Student: The target is translation initiation factor IF-1 from Porphyromonas gingivalis: MSKQTAIEQDGVILEALSNAMFKVELQNGHVITAHISGKMRMHYIKILPGDKVKVEMSPYDLTKGRISFRYK

The starting binder is this nanobody: QVQLQESGGGLVQPGGSLRLSCAASGFTSDLYLMNWVRQAPGEGREWVSSIVLINGNIYYADSVKGRFTIARDNVKNTLYLLMDSLKSDDTAVYYCARQKIRISSRGRPSSSWGQGTQVTVSS

Backbone model:
Amino acid sequence: MSKQTAIEQDGVILEALSNAMFKVELQNGHVITAHISGKMRMHYIKILPGDKVKVEMSPYDLTKGRISFRYK
Amino acid sequence: QVQLQESGGGLVQPGGSLRLSCAASGFTSDLYLMNWVRQAPGEGREWVSSIVLINGNIYYADSVKGRFTIARDNVKNTLYLLMDSLKSDDTAVYYCARQKIRISSRGRPSSSWGQGTQVTVSS
């Protein structure tokens, strides 16, 4: 469980691309591809366009991310 | 409490160049993601470029690659955007944004934005 140097950004889901993959517009206008976390998948969290999410990103690759939370 | 102030915008002809500056107060660590973001009237935000300060990795939007360069001056705590080969499509207000890199996953991410500087490319 090594998540100590992650960049976290809020974003909005633009569209579903495939199972577990989504196009997300981050707060800075950057559009990236992100997967939902395994934890969210295990809890059957549905992600729809327009949902507000938190995305975790590696400081070594800002083109991809992991959706770790869906805000209400 | 951080303040970001952009400057260097102006009116230029197509093919011209500008250097935008973003002065950051309280900027003392490499735990930030720095961004340039632009917005034309009636349009959404368009991400332009980012630099990850901890490792120096730089990213550009496809629309500006090869024409724009992001750079920083750690002594002056200043972020730059060097814009060459400017086109009318580059007309926008340019914002500097700073986001703190979080060590843990607690709470919402935080970010700071400047007031913006206008860039107008007129034919």

How does it sit on the target?

Tutor: Every structure and outcome here is computed; none comes from a binding measurement. Numbering runs sequentially along each chain, without an antibody scheme. The binder's CDR3 loop lies along the target strand from Ala6 to Asp10, with binder Arg102 and Arg108 forming salt bridges to target Glu8 and Asp10. CDR2 meets the target loop from Pro59 to Thr63, while the binder's framework residues Val37, Trp47 and Trp113 surround target Asn28. This is our first baseline.

Student: The first round changes the binder by Ile101→Thr and Ser111→His. Ile101 rests against target Ala6 and Ile7, and Ser111 grazes target Gln27. Suppose both changes are present. Would this be a poorer binder?

Tutor: Yes, it is predicted to be poorer. No reliable pose emerges, so there are no new contacts to read. Threonine may offer too little hydrophobic surface, though either change could be responsible.

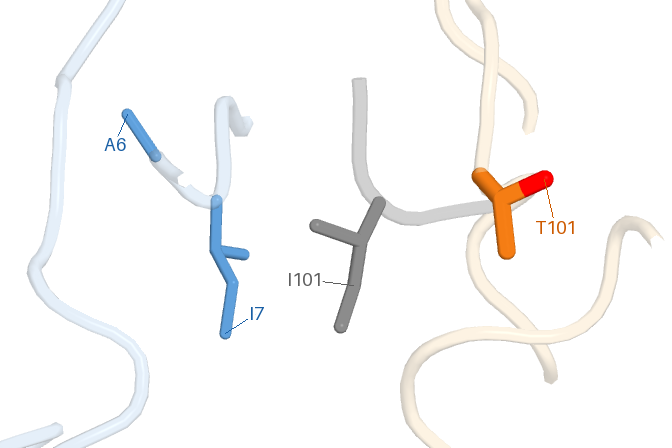
Ile101→Thr overlaid on the baseline pose near target Ala6 and Ile7, with the old side chain gray, the new orange and target residues blue. Each close-up shows one of several predicted models, with close polar atoms joined by dashes; a bond that most other predictions lack is treated as absent in the text.

Student: Next, Ser111→His comes with Ser50→Gly. These serines lightly touch target Gln27 and Leu62, respectively. If this variant were made, would it lose grip?

Tutor: Yes, its grip is expected to loosen, and its placement is uncertain. Histidine is common to both rounds, but that does not isolate its effect.

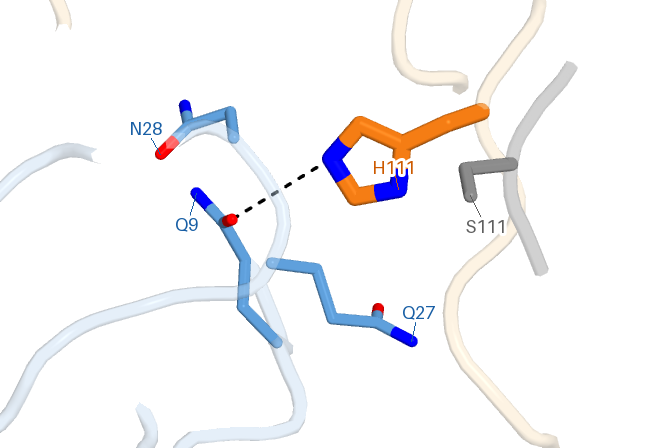
Ser111→His beside target Gln9, Gln27 and Asn28.

Student: Take Gly56→Ser and Gln99→Asp. Gly56 has no lasting target contact; Gln99 hydrogen-bonds to target Glu8's backbone and leans on Gln9. Does this variant hold more tightly?

Tutor: Seemingly not; its predicted grip stays similar, so the baseline stands. Asp99 hydrogen-bonds to target Gln9. The backbone of binder Gly107 gains a bond to target Lys54, while binder Asn35 loses its bond to target Asn28. These exchanges may roughly cancel.

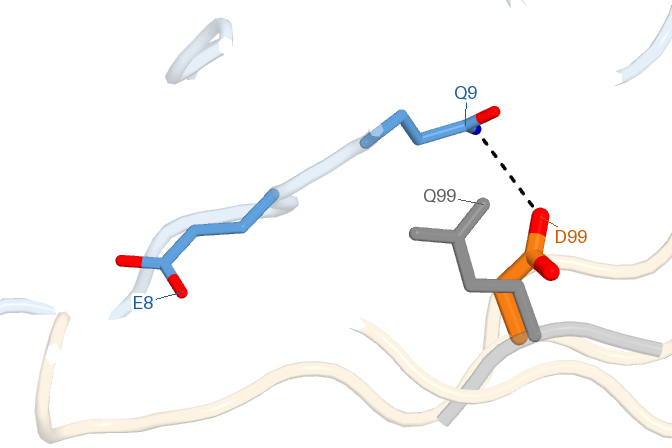
Gln99→Asp with target Glu8 and Gln9.

Student: Suppose Tyr59→Arg and Ser105→Lys are present. Tyr59 contacts target Leu62 and Thr63, hydrogen-bonding to the leucine's backbone; Ser105's backbone bonds to target Lys54. Would binding be poorer?

Tutor: Yes, poorer in the prediction, with no dependable pose. Added positive charge may be unwelcome beside the target's leucine, its lysine, or both.

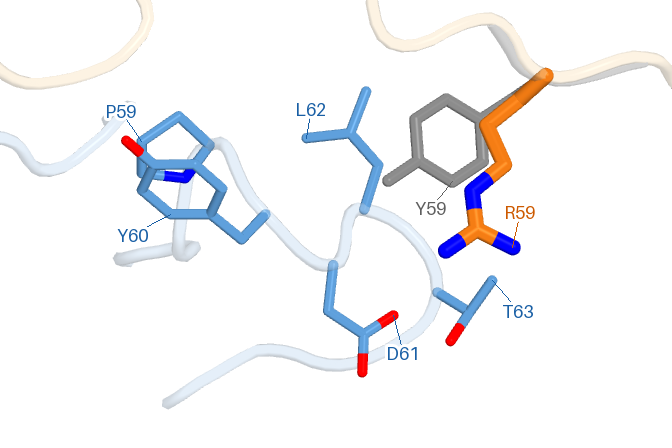
Tyr59→Arg overlaid on the baseline pose, by target Pro59 through Thr63.

Student: What about Ser50→Arg and Ser104→Gly? The old serines just brush target Leu62 and Glu8, respectively. Would that variant lose grip?

Tutor: Yes, its computed grip loosens, and no clear arrangement emerges. Arginine might crowd the interface, or glycine might make CDR3 too flexible.

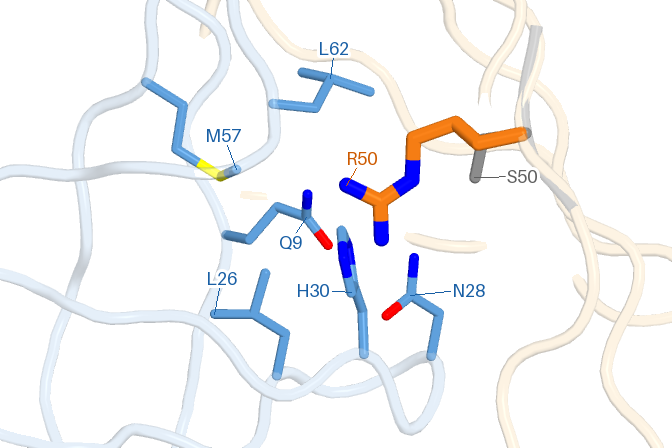
Ser50→Arg overlaid on the baseline pose, near target Asn28, His30 and Leu62.

Student: Ser50→Asp and Ser111→Asp replace the serines skimming target Leu62 and Gln27. Does this variant hold more tightly?

Tutor: Seemingly not; its predicted grip loosens, without a trustworthy pose. Partly burying a carboxylate costs favorable interactions with water, which could matter at either site.

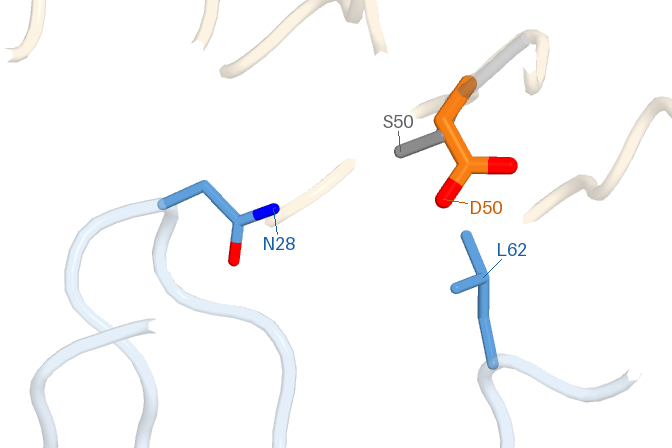
Ser50→Asp overlaid on the baseline pose, near target Asn28 and Leu62.

Student: Suppose we have Ile58→Thr and Pro109→Ser. Ile58 makes no consistent contact, while Pro109 nestles against target Glu8, Gln9, Asp10 and Lys54. Would this be a poorer binder?

Tutor: Yes, a poorer one is predicted, and its position is unresolved. Proline's ring restricts the backbone, so serine may cost both packing and loop shape, though Thr58 could contribute.

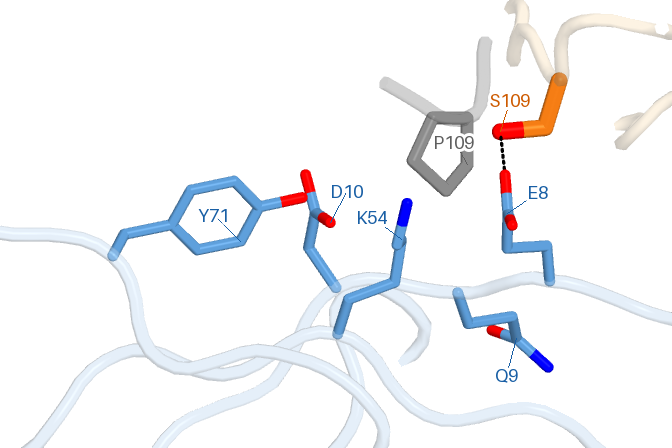
Pro109→Ser beside target Glu8, Gln9, Asp10 and Lys54.

Student: Now Pro109→Tyr alters that same contact, alongside Val52→Trp, where valine touches target Pro59 and Leu62. If this variant were made, would it lose grip?

Tutor: Yes, its modelled grip loosens, with no convincing pose. Either aromatic side chain may be too large for the space available.

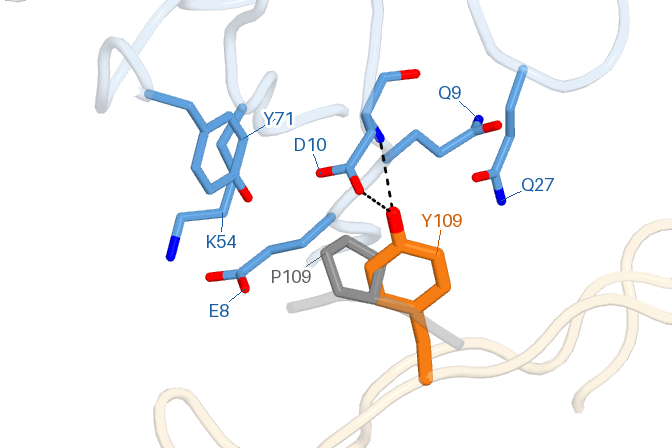
Pro109→Tyr near target Glu8, Asp10, Lys54 and Tyr71.

Student: Gln99→Gly and Ser105→Gly replace residues that hydrogen-bond to target Glu8 and Lys54, respectively. Does this variant hold more tightly?

Tutor: Seemingly not; a looser grip is predicted, and the binder cannot be placed reliably. Two added glycines may leave CDR3 less ready to adopt its bound shape.

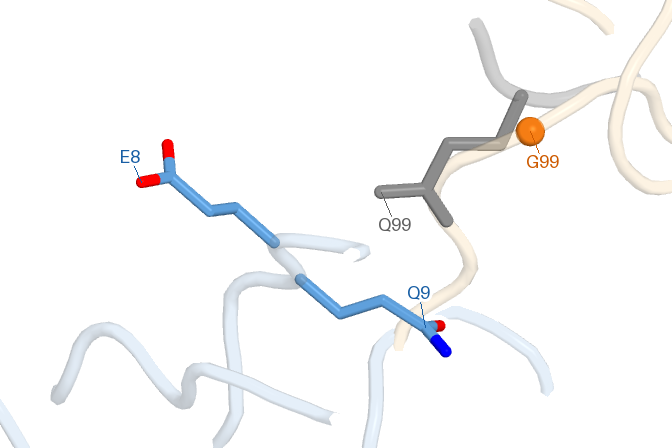
Gln99→Gly overlaid on the baseline pose, by target Glu8 and Gln9.

Student: Suppose Tyr59→Ile comes alone, replacing the tyrosine that touches target Leu62 and Thr63 and bonds to Leu62's backbone. Would binding be poorer?

Tutor: No, it is predicted to be better, and this becomes the baseline. Ile59 keeps only the packing against target Leu62, while binder Asn57 gains a hydrogen bond to target Pro59's backbone. A smaller hydrophobic side chain may let CDR2 settle differently in this design.

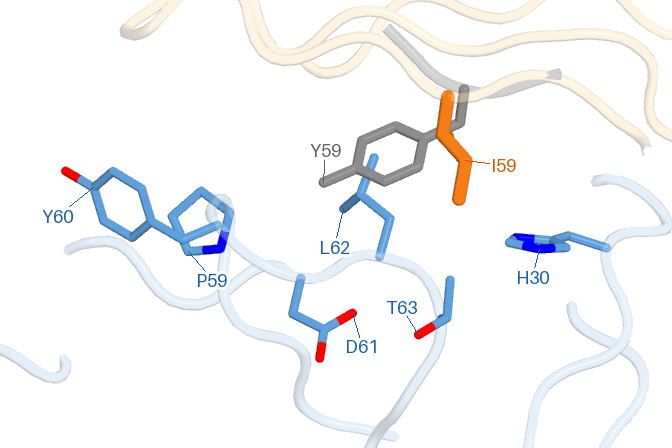
Tyr59→Ile beside target Pro59, Leu62 and Thr63.

Student: With Ile59 kept, consider Asn55→His and Pro109→Thr. Asn55 bonds to target Pro59's backbone and touches Tyr60; Pro109 contacts target Glu8 through Asp10, plus Lys54. Would this variant lose grip?

Tutor: Yes, its expected grip loosens. His55 touches target Pro59 and Tyr60, hydrogen-bonding to the latter. Thr109 stays against the strand and bonds to target Asp10 and Gln27. These new bonds may not repay losing position 55's bond to target Pro59 and position 109's contact with target Lys54.

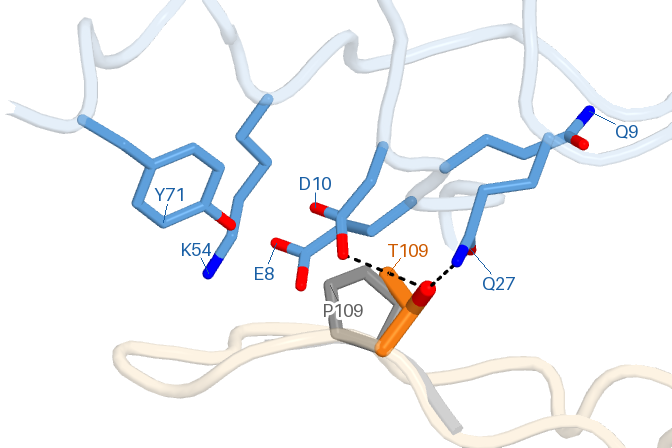
Pro109→Thr near target Asp10, Gln27 and Lys54.

Student: Next come Ile54→Leu and Ile103→Tyr. Ile54 has no regular target partner, and Ile103 lies against target Gln4. Does this variant hold more tightly?

Tutor: Seemingly yes, by prediction, and both changes join the baseline. Leu54 grazes target Tyr60, and Tyr103 rests on target Thr5. Binder Gln99 also gains contact with target Ile7, and binder Ile101 with target Pro59. CDR3 may sit more snugly, though neither change can take the credit alone.

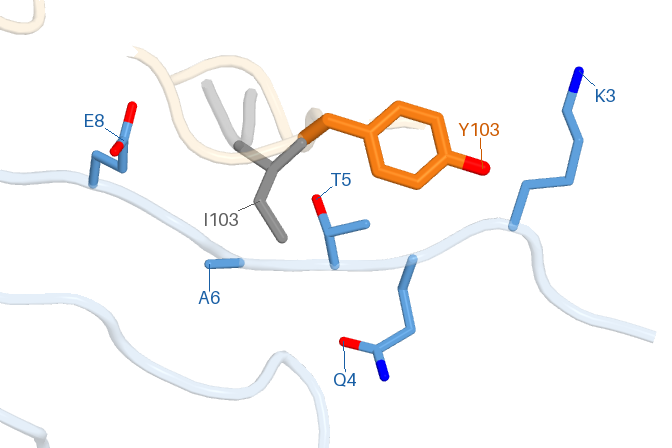
Ile103→Tyr beside target Lys3, Gln4 and Thr5.

Student: Suppose Ile59→Phe and Ile101→Trp are present. Ile59 touches target Leu62, and Ile101 now meets target Ile7 and Pro59. Would this be a poorer binder?

Tutor: Yes, a far poorer one is predicted. Phe59 still meets target Leu62, but Trp101 lies along target Thr5, Ala6 and Ile7. Binder Asn57 loses its bond to target Pro59, and binder Gln99 and Tyr103 lose contact with target Ile7 and Thr5, respectively. The added bulk plausibly displaces neighboring residues.

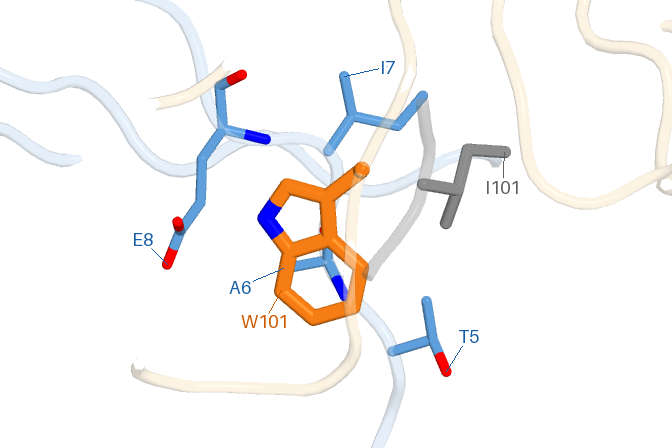
Ile101→Trp by target Thr5 through Glu8, with the old binder overlaid on the new pose.

Student: Tyr103→Ile and Pro109→Val replace the tyrosine on target Thr5 and the proline on target Glu8 through Asp10 and Lys54. If this variant were made, would it lose grip?

Tutor: Yes, its computed grip loosens. Ile103 keeps target Thr5; Val109 keeps the strand and bonds through its backbone to target Asp10, but misses Lys54. Despite some gains elsewhere, binder Leu33 leaves target Leu62, and binder Gln99 trades its links to target Ile7 and Glu8 for a bond to Gln9. Again, proline's shape may matter.

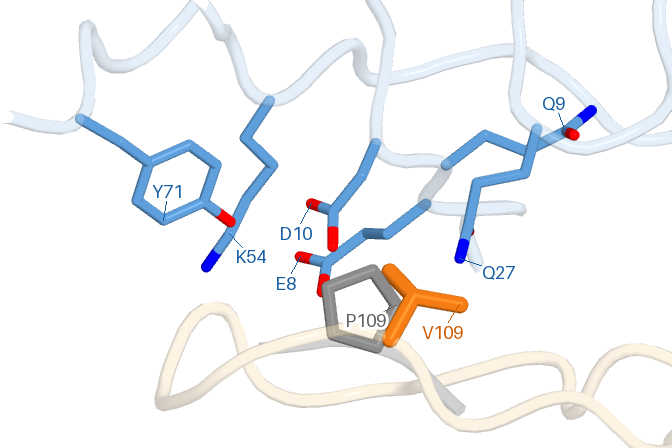
Pro109→Val with target Glu8, Gln9, Asp10 and Lys54.

Student: Now take Ile59→Tyr and Gln99→Asp. Ile59 contacts target Leu62; Gln99 touches target Ile7 and Gln9 and bonds to Glu8's backbone. Does this variant hold more tightly?

Tutor: Seemingly yes; its predicted grip tightens, making it the baseline. Tyr59 recovers target Thr63 and the bond to Leu62's backbone, while Asp99 hydrogen-bonds to target Gln9. Binder Ser111 gains a bond to target Gln27 and binder Arg45 meets target Asn28, although binder Asn57 loses its bond to target Pro59. Earlier, tyrosine trails isoleucine and the aspartate variant makes little difference, so their value probably depends on the surrounding residues.

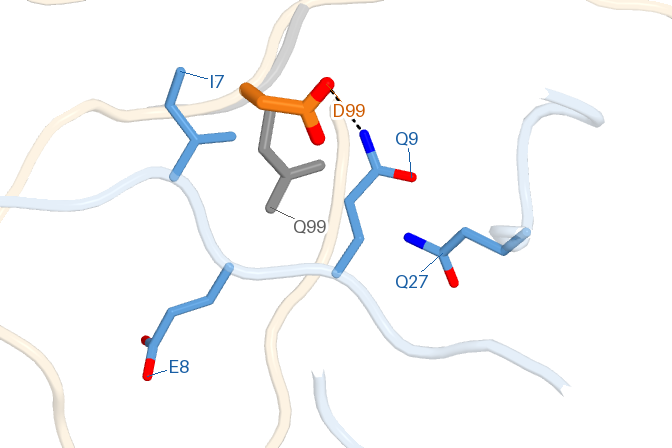
Gln99→Asp near target Ile7, Glu8, Gln9 and Gln27.

Student: Suppose Asn35→Gly is added. Asn35 now only brushes target Asn28. Would binding be poorer?

Tutor: Yes, far poorer in the prediction, with no credible pose. That faint contact doesn't explain so large an effect; perhaps the asparagine supports the binder's own structure.

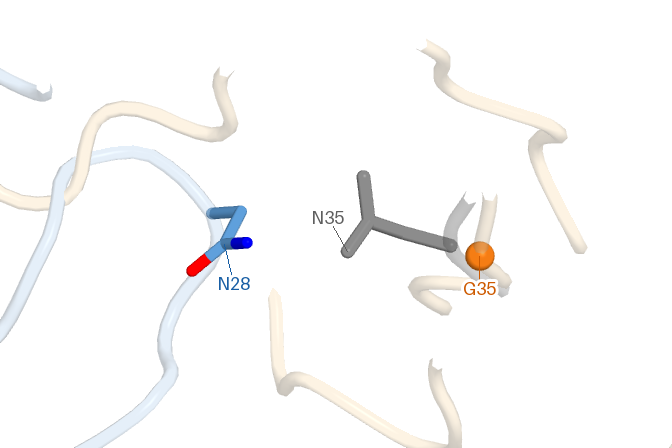
Asn35→Gly overlaid on the baseline pose, beside target Asn28.

Student: Consider Asp99→Ser and Tyr103→His. Asp99 bonds to target Gln9, and Tyr103 now spans target Lys3, Gln4 and Thr5. Would this variant lose grip?

Tutor: Yes, its modelled grip loosens greatly, leaving its placement unclear. Serine may not reach its partner, or histidine may cover less surface than tyrosine.

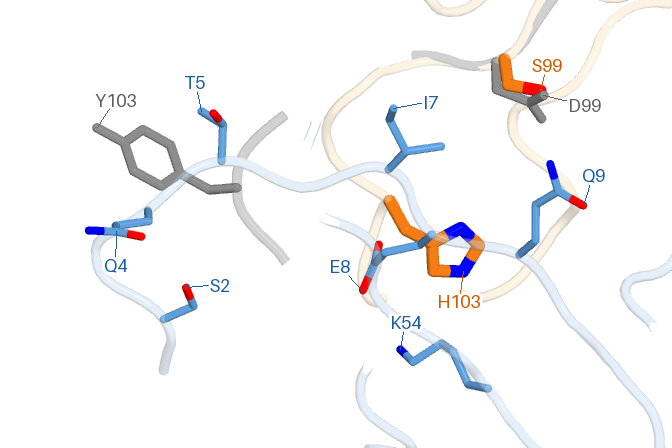
Tyr103→His and Asp99→Ser overlaid on the baseline pose, near target Gln4, Thr5 and Gln9.

Student: What of Asp99→Glu and Arg102→Ile? Asp99 has that bond to target Gln9, and Arg102 pairs backbone to backbone with target Ala6. Does this variant hold more tightly?

Tutor: Seemingly not; its predicted grip is far looser. Glu99 touches target Gln9 without the hydrogen bond, while Ile102 keeps the backbone pairing and contacts target Glu8. Binder Arg45, Tyr103 and Ser104 lose interactions with target Asn28, Lys3 and Glu56, respectively. Glutamate's carboxylate may be misplaced, or isoleucine may suit this acidic neighborhood poorly.

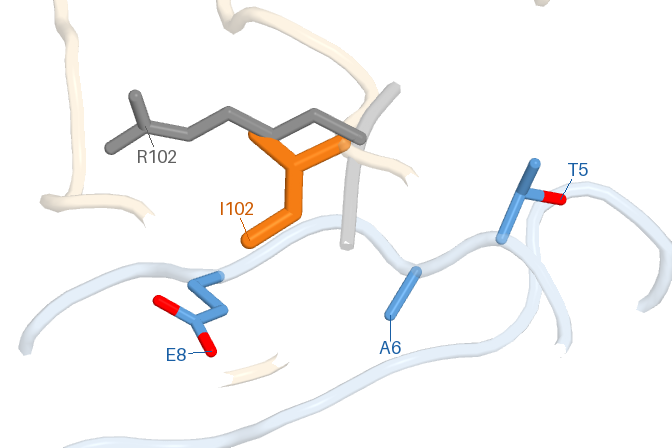
Arg102→Ile beside target Thr5, Ala6 and Glu8.

Student: Suppose Ser104→Ala and Arg108→Trp are present. Ser104 hydrogen-bonds to target Glu56; Arg108 forms a salt bridge with target Asp10 and lies against Tyr71. Would this be a poorer binder?

Tutor: Yes, a much poorer one is expected, and no reliable pose appears. Alanine lacks the hydroxyl and tryptophan the charge, so both polar links are probably lost.

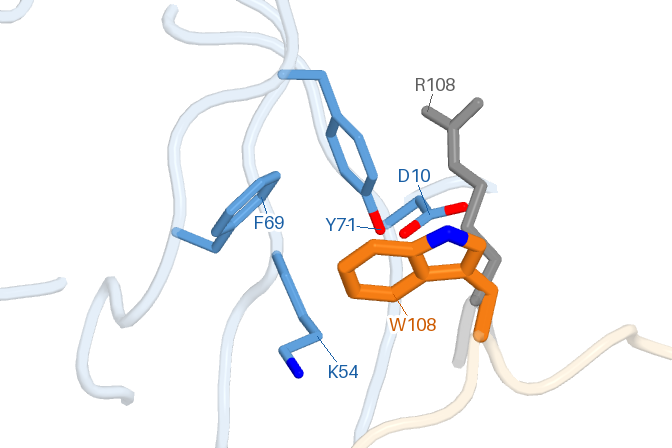
Arg108→Trp near target Asp10, Phe69 and Tyr71.

Student: Which design comes out best overall?

Tutor: The one carrying Ile54→Leu, Gln99→Asp and Ile103→Tyr, with Tyr59 restored. It is predicted to bind far better than the start, with moderate confidence in its interface.

Its sequence is: QVQLQESGGGLVQPGGSLRLSCAASGFTSDLYLMNWVRQAPGEGREWVSSIVLLNGNIYYADSVKGRFTIARDNVKNTLYLLMDSLKSDDTAVYYCARDKIRYSSRGRPSSSWGQGTQVTVSS

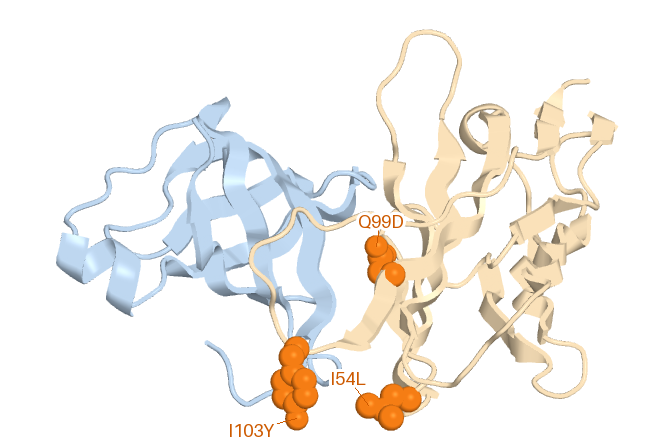
The final complex, with the target pale blue, the binder pale orange and side chains that differ from the start as orange spheres.

Student: So what does this target want from a binder?

Tutor: The predictions favor a CDR3 that follows the target strand with well-placed polar groups: Asp99 for target Gln9, Ser104 for target Glu56, Ser111 for target Gln27, and positive Arg108 for target Asp10, with Arg102's backbone paired to target Ala6. For packing, they favor hydrophobic Ile101 on target Ile7 and Pro59, aromatic Tyr103 along target Lys3 through Thr5, and rigid Pro109 against the strand and target Lys54.

Elsewhere, they favor covering target Leu62 with binder Leu33, Val52 and Tyr59, or Ile59 depending on context. They also favor keeping binder Asn35 and the framework around target Asn28. They discourage large aromatics at binder positions 52, 101 and 109, charge at 50, and extra glycines in CDR3, though each of these warnings rests on paired changes.